# Antibody variants against LSm8

The target is the U6 snRNA-associated Sm-like protein LSm8 from Ustilaginomycotina.

Target sequence: MSALQQYLDQHVLVITQDGRVIVGTLRGSDAVGSIILASSVERIFSADEGVEEVPLGLYILRGDSICLVGPVDADKDKDVDWSQVMAEPIPETRHV

Starting Fv, numbered sequentially along each chain: VH: QITLKESGPTLVKPTQTLTLTCTFSGFSSEIYRGDASWIRQPPGKALEWLASITIDDEKTYNPSLKSRLTVTKDTSKNQVVLTMTNMDPVDTATYYCARMLNPALDYWGQGTLVTVSS VL: DIQMTQSPSSLSTSVGDRVTITCRASQDIYRFLAWYQQKPGKAPKLLIYDSTTLQSGVASRFSGSGSGTDFTFTISSLQPEDVATYFCQQLRFPPYTFGQGTKLEIK

The predicted pose of the binder on its target:
Amino acid sequence: MSALQQYLDQHVLVITQDGRVIVGTLRGSDAVGSIILASSVERIFSADEGVEEVPLGLYILRGDSICLVGPVDADKDKDVDWSQVMAEPIPETRHV
Amino acid sequence: QITLKESGPTLVKPTQTLTLTCTFSGFSSEIYRGDASWIRQPPGKALEWLASITIDDEKTYNPSLKSRLTVTKDTSKNQVVLTMTNMDPVDTATYYCARMLNPALDYWGQGTLVTVSS
Amino acid sequence: DIQMTQSPSSLSTSVGDRVTITCRASQDIYRFLAWYQQKPGKAPKLLIYDSTTLQSGVASRFSGSGSGTDFTFTISSLQPEDVATYFCQQLRFPPYTFGQGTKLEIK
């Protein structure tokens, strides 16, 4: 709760339990860990094509679907040409 | 209760500019009414997306209509405004505003029929 | 622009029957597809978003499946109140295009 509060109105990266990568501005959270992101995008990874950024806009993520939330350095993030980044998609969690 | 309502003229002459206002009410927080879209439906025809605006004032327009459309918002009045220039009889349609979330159109206004004729 | 092709364009069947409507996108839209119900003189109502996720308050007889280009909407047991026109919409690339609709009637 307090850790997410420090990221309010900041750019964050979220990894979901099913392996999605979503980046946006944290605008709110609730007591059960759900969050709302503004101006969010999903980054779709693949081994043989560059990352596609798909706008989601205002997006609610339920707390039970979240694996990880972390801050994004907006200046460094903007310097990455995501269309040139190729990587395997993140697998669903709990599969090691 | 959450509602969206379109307001504006119902009859417009060719070449005139249409201005429609969408008013949001019943939302628990400004954040949940931050993203909106405008959609139209000519009588008996398919739905056509016109424009969207986000909480961060990012605007996206249907490319076929981009030169004629402007979407803006006034957060102090809980309003989103669509302006469409150079109206023509083919633009006769029911115009809807809708809330955009997760990206889908989950709350719609009841719509307003705009007729364009001499 | 991404073309959304629905089939069938109309369907007449009996109460209790399973109904299947398909939607095909001209390009890969991943999971960014919504299904709407529209009754005459009314605004569309969202039923399903993100291809498979049921909107809150929507009856469990409605479901969606698919990803990529081929999507399916199903009513497991048709009820009289389900008479309407059904639309899909893609939400991956603007313009966010709709299918032409499927008119559902009861025999």

All structures and binding effects described here are computed, not measured.

## VH G34D + N102M

VH G34 grazes target L58, while VH N102 rests against target Y59 and hydrogen-bonds to the backbone of L58 and I60. What happens when they become aspartate and methionine?

Predicted binding is greatly reduced, and the starting design remains the running best. No reliable pose emerges. Disturbing the backbone bonds is a plausible cause, but the two edits cannot be separated.

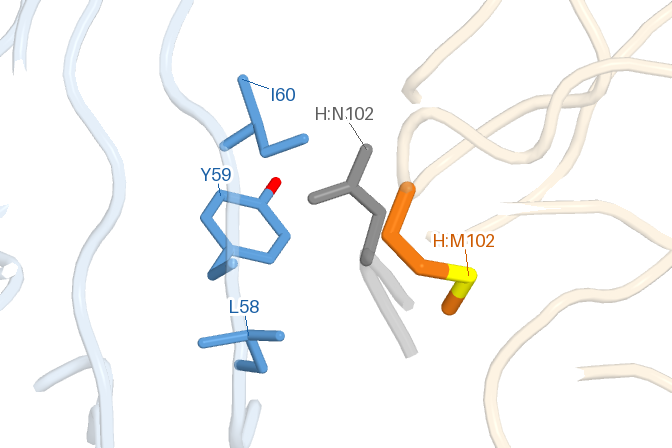
VH N102M, with the old side chain gray, the new one orange, and target L58, Y59 and I60 blue. Only one of the repeated predictions is pictured each time, with dashes for its possible hydrogen bonds; the text counts only contacts that most of the models share.

## VH L101V + VL S51A

VH L101 lies against target L58 and I60, and VL S51 has no lasting contact. How do valine and alanine compare?

Predicted binding is essentially unchanged, and neither edit is kept. The valine holds both contacts and adds target Y59, suggesting that a smaller hydrophobic residue also fits. Elsewhere, contacts are both gained and lost.

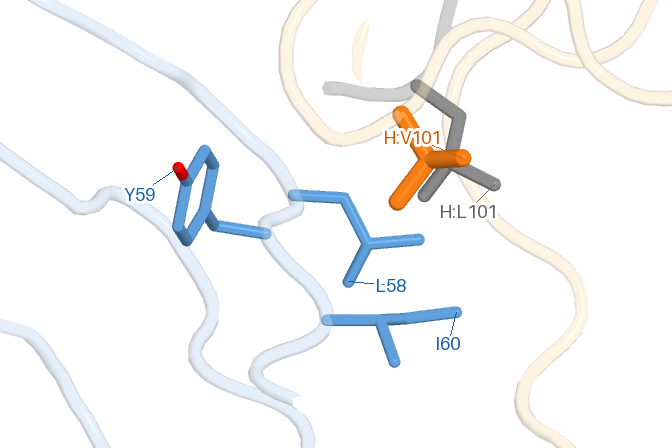
VH L101V with target L58, Y59 and I60.

## VH P103A

In CDR-H3, VH P103 sits against target L56 and Y59. What does alanine do here?

This candidate is expected to be a much stronger binder and becomes the running best. Alanine only brushes the target, but VL F32 now reaches target I44 and VL D50 hydrogen-bonds to target Y59. Removing the rigid ring may let the neighboring VL loops settle closer.

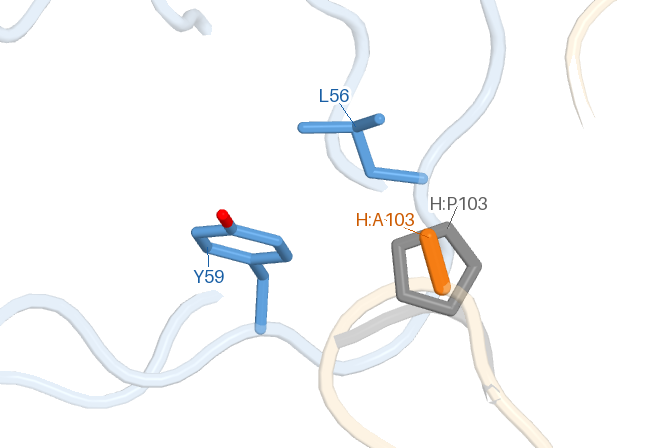
VH P103A beside target L56 and Y59.

## VH D35Y

VH D35, in CDR-H1, touches target L58 and hydrogen-bonds to its backbone. What follows from a change to tyrosine?

Predicted binding is sharply reduced, so the aspartate stays. The complex cannot be modelled with confidence. A bulky ring probably cannot reproduce the bond that a short polar side chain makes here.

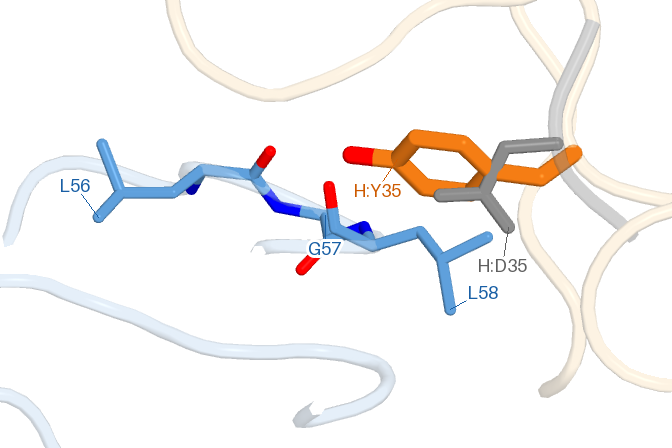
VH D35Y laid onto the earlier design's pose, with target L56, G57 and L58.

## VH Y32E + T60S

VH Y32 leans on target I36 and I60, whereas VH T60 makes no steady contact. How does a candidate with glutamate and serine fare?

It is expected to be a stronger binder, and both edits are carried forward. Neither new residue holds a contact, but VH I55 now meets target A38 and VH E58 hydrogen-bonds to target S39. The gain may come from closer seating of CDR-H2, though neither edit can be credited alone.

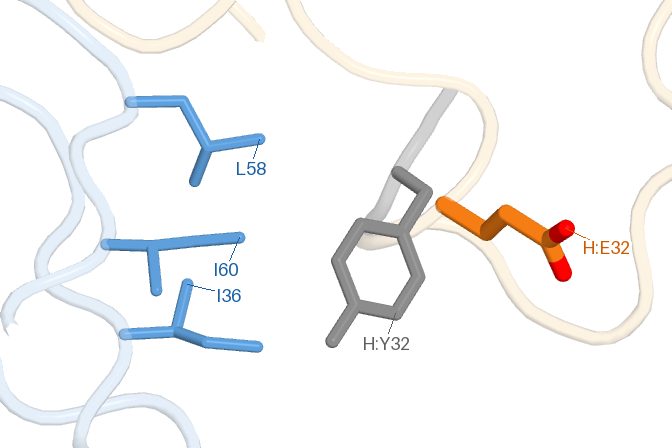
VH Y32E near target I36, L58 and I60.

## VH A103P + VL T53R

VH A103 lightly touches target L56 and Y59, and VL T53 has no steady partner. What if they become proline and arginine?

Predicted binding is reduced, and the running best stands. Proline presses on target L56 and Y59 again, and VL D50 loses its bond to Y59. The arginine lies near the like-charged target R62, so either edit could contribute.

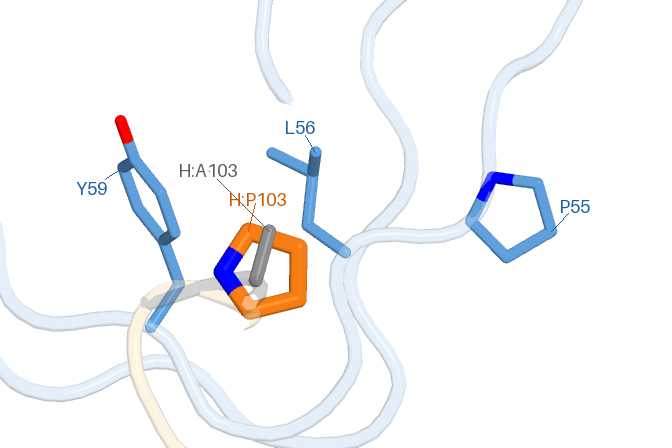
VH A103P with target P55, L56 and Y59.

## VH N102W + A103W

VH N102 bonds to the target backbone at L58 and I60, and VH A103 skims target L56 and Y59. What does tryptophan at both positions do?

The candidate is expected to be a far weaker binder and is dropped. It has no dependable pose, perhaps because two large rings cannot fit where CDR-H3 runs so close to the target.

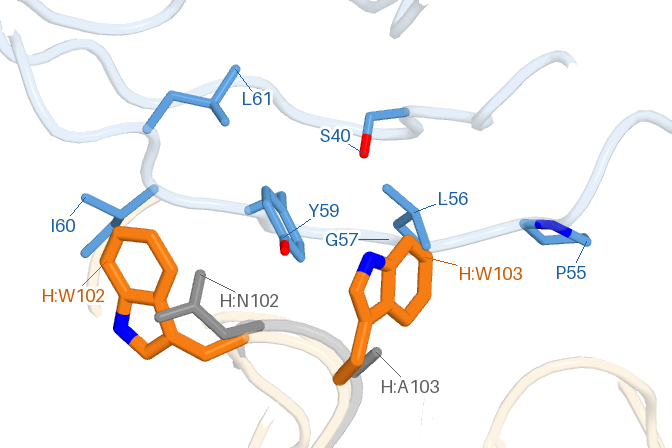
VH N102W + A103W laid onto the earlier design's pose, with target residues including L56, G57, Y59 and I60.

## VH A103P

What happens when proline replaces VH A103, with its light touch on target L56 and Y59, and nothing else changes?

A weaker binder is expected, so alanine stays. Proline makes fuller contact with both residues and VL R92 gains target V54, but VL F32 loses target I44. Tighter local packing seems to come at the expense of the overall fit.

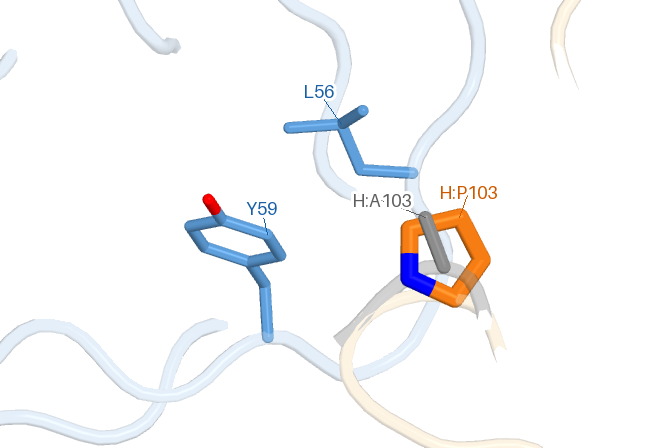
VH A103P beside target L56 and Y59.

## VH I31M + N102V

VH I31 contacts target R27, I36 and L58, and VH N102 bonds to the backbone on either side of target Y59. How do methionine and valine fare?

Predicted binding is greatly reduced, and both edits are discarded. Methionine keeps target R27 and I36, while valine loses both hydrogen bonds and only grazes target L58 and Y59. Its branched side chain may distort the backbone pairing, although its effect is not isolated.

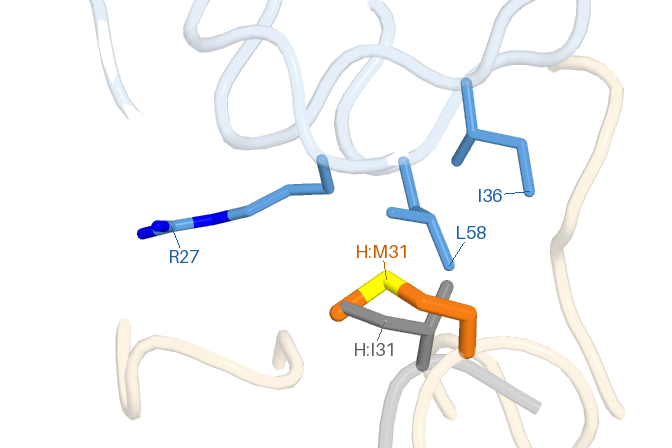
VH I31M with target R27, I36 and L58.

## VH G34R + L101V

VH G34 just reaches target L58, and VH L101 covers target L58 and I60. What comes of arginine and valine?

The running best is retained, as predicted binding is reduced. Valine keeps both contacts, arginine finds no steady partner, and CDR-H2 loses interactions with target R27, A38 and S39. Since an earlier candidate tolerates this valine, the arginine's bulk or charge is the likelier cause.

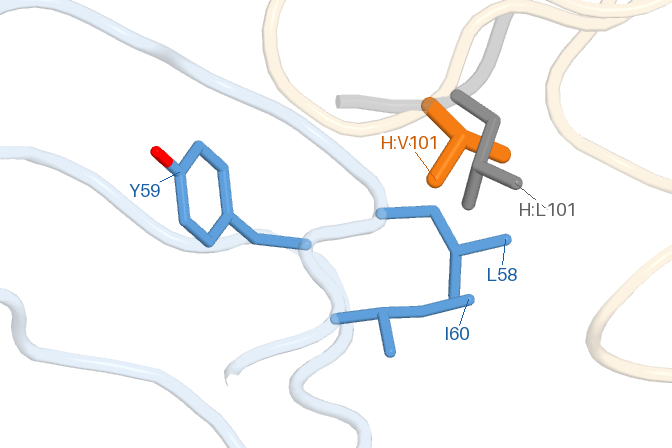
VH L101V against target L58, Y59 and I60.

## VH I55L + N102H

VH I55 rests on target A38, and VH N102 engages target L58, Y59 and I60. What do leucine and histidine change?

This candidate is expected to be a weaker binder and is set aside. Histidine preserves both backbone bonds, and VH A103 adds one to target L56. However, leucine scarcely reaches target A38, and VH E58 loses target S39. The cost may lie in CDR-H2, but either edit could cause it.

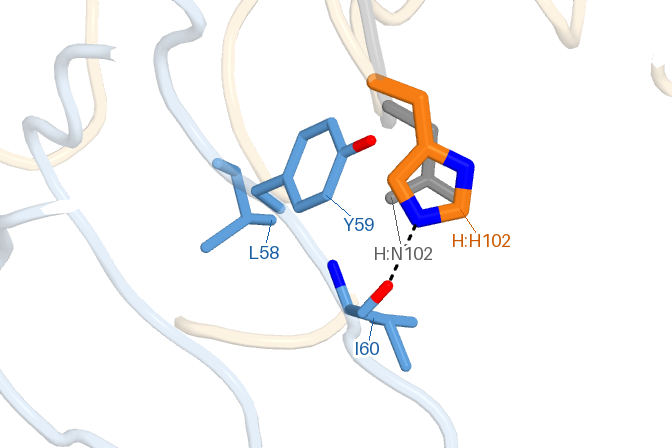
VH N102H with target L58, Y59 and I60.

## VH S60T + VL F93K

Neither VH S60 nor VL F93, in CDR-L3, has a lasting target contact. What is the effect of threonine and lysine?

Predicted binding is improved, making this the running best. The new residues also lack steady partners, so the contacts do not explain the gain.

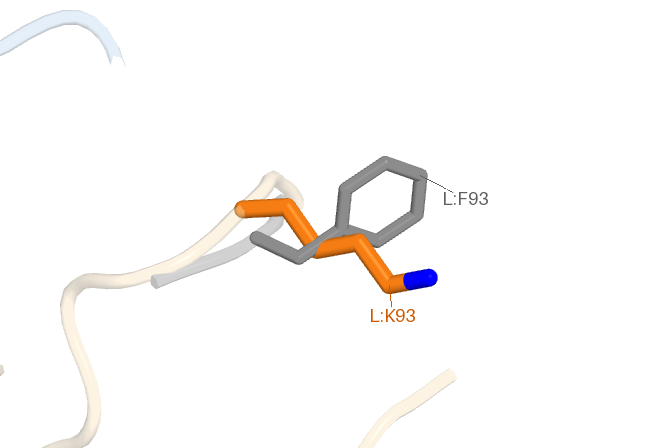
VL F93K, with no target residue close enough to draw.

## VH D56S

VH D56, in CDR-H2, forms a salt bridge with target R27 and a hydrogen bond with target S39. How does serine compare?

Predicted binding is about the same, and aspartate stays. Serine keeps the hydrogen bond without the salt bridge, which suggests that the charge pair adds little.

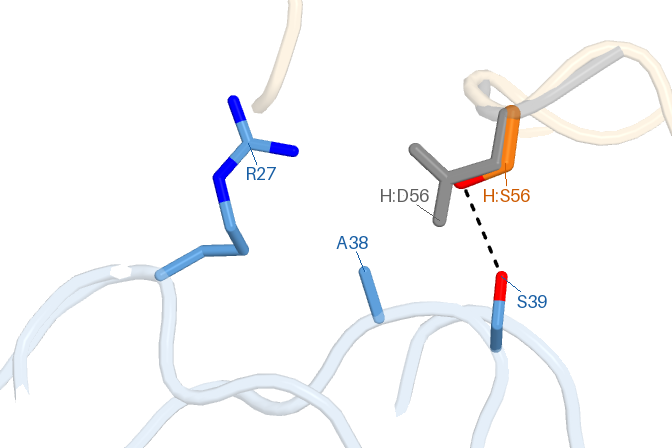
VH D56S near target R27, A38 and S39.

## VH M100V + VL R31F

VH M100 brushes target L58, and VL R31 sits near the like-charged target R20. What if they become valine and phenylalanine?

The edits leave predicted binding roughly unchanged and are not kept. Valine makes the same faint contact, and phenylalanine lies against target R20. The apparent repulsion may have cost little.

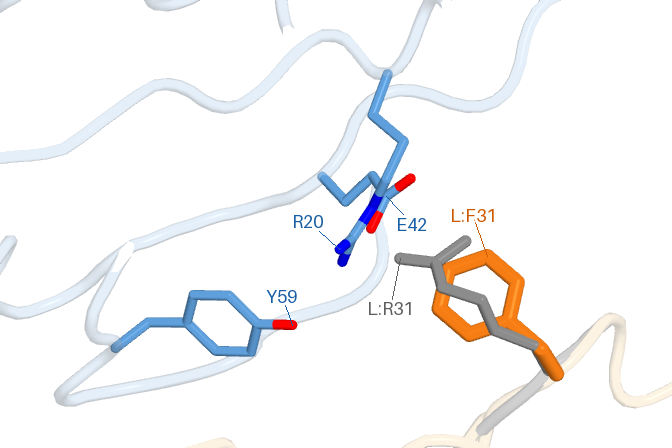
VL R31F with target R20, E42 and Y59.

## VH D35M + A103Y

VH D35 bonds to the backbone of target L58, and VH A103 grazes target L56 and Y59. Where do methionine and tyrosine lead?

A much weaker binder is expected, and the running best holds. Tyrosine settles against target L56 and Y59 and bonds to the backbone of P55, but methionine has no steady contact and VH I55 loses target A38. The missing aspartate bond, the added bulk, or both may be responsible.

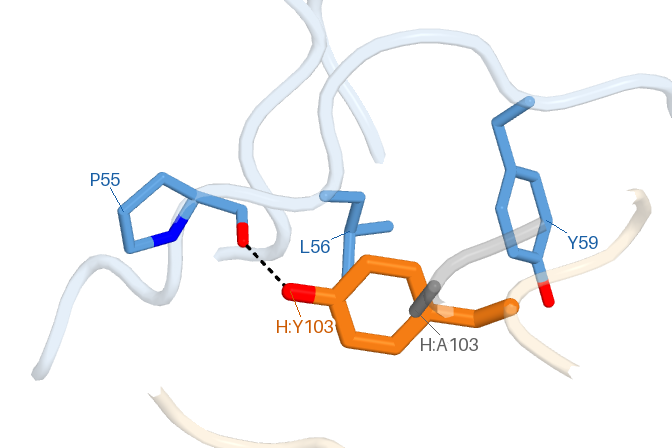
VH A103Y beside target P55, L56 and Y59.

## VL R31W

VL R31, in CDR-L1, places its positive charge close to target R20. What does tryptophan do instead?

Predicted binding is effectively unchanged, so arginine remains. The ring spreads over target R20, E42 and I44, and VL D50 gains a salt bridge with target R20, while VH I31 loses target L58. Extra contact here appears to bring little net benefit.

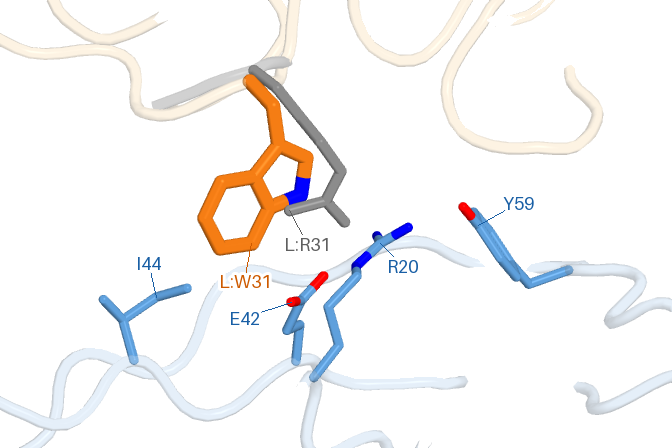
VL R31W with target R20, E42, I44 and Y59.

## VH Y32E + VH P103A + VL F93K

Which candidate ranks highest overall?

The one carrying these three edits does, and it is expected to be a much stronger binder than the start.

Its sequence: VH: QITLKESGPTLVKPTQTLTLTCTFSGFSSEIERGDASWIRQPPGKALEWLASITIDDEKTYNPSLKSRLTVTKDTSKNQVVLTMTNMDPVDTATYYCARMLNAALDYWGQGTLVTVSS VL: DIQMTQSPSSLSTSVGDRVTITCRASQDIYRFLAWYQQKPGKAPKLLIYDSTTLQSGVASRFSGSGSGTDFTFTISSLQPEDVATYFCQQLRKPPYTFGQGTKLEIK

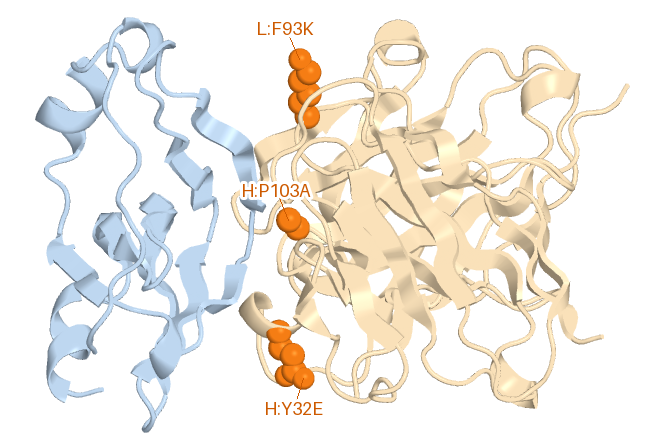
The whole final complex, with the target pale blue, the binder pale orange, and side chains that differ from the start as orange spheres.

What does this target want from a binder?

The predictions favor hydrogen bonds to the target backbone at L58 and I60, made by the compact polar residues VH D35 and N102. Beside them, leucine or valine at VH 101 covers the same residues' hydrophobic side chains. VH I31 and I55 add packing on target I36 and A38, and VH D56 and E58 bond to target S39, with serine also serving at VH 56. The aromatic VL Y30 and F32 together cover target I44, V54 and L56, while VL D50 bonds to target Y59 and VL R92 pairs with target E52.

Alanine is favored over proline at VH 103, whereas VL 31 accepts arginine or an aromatic ring. VH E32 and VL K93 belong to favored candidates, but neither is tested alone.

The predictions argue against tyrosine at VH 35. Every candidate that replaces VH G34 or N102, or puts an aromatic ring at VH 103, also has reduced predicted binding, though that evidence comes from paired edits.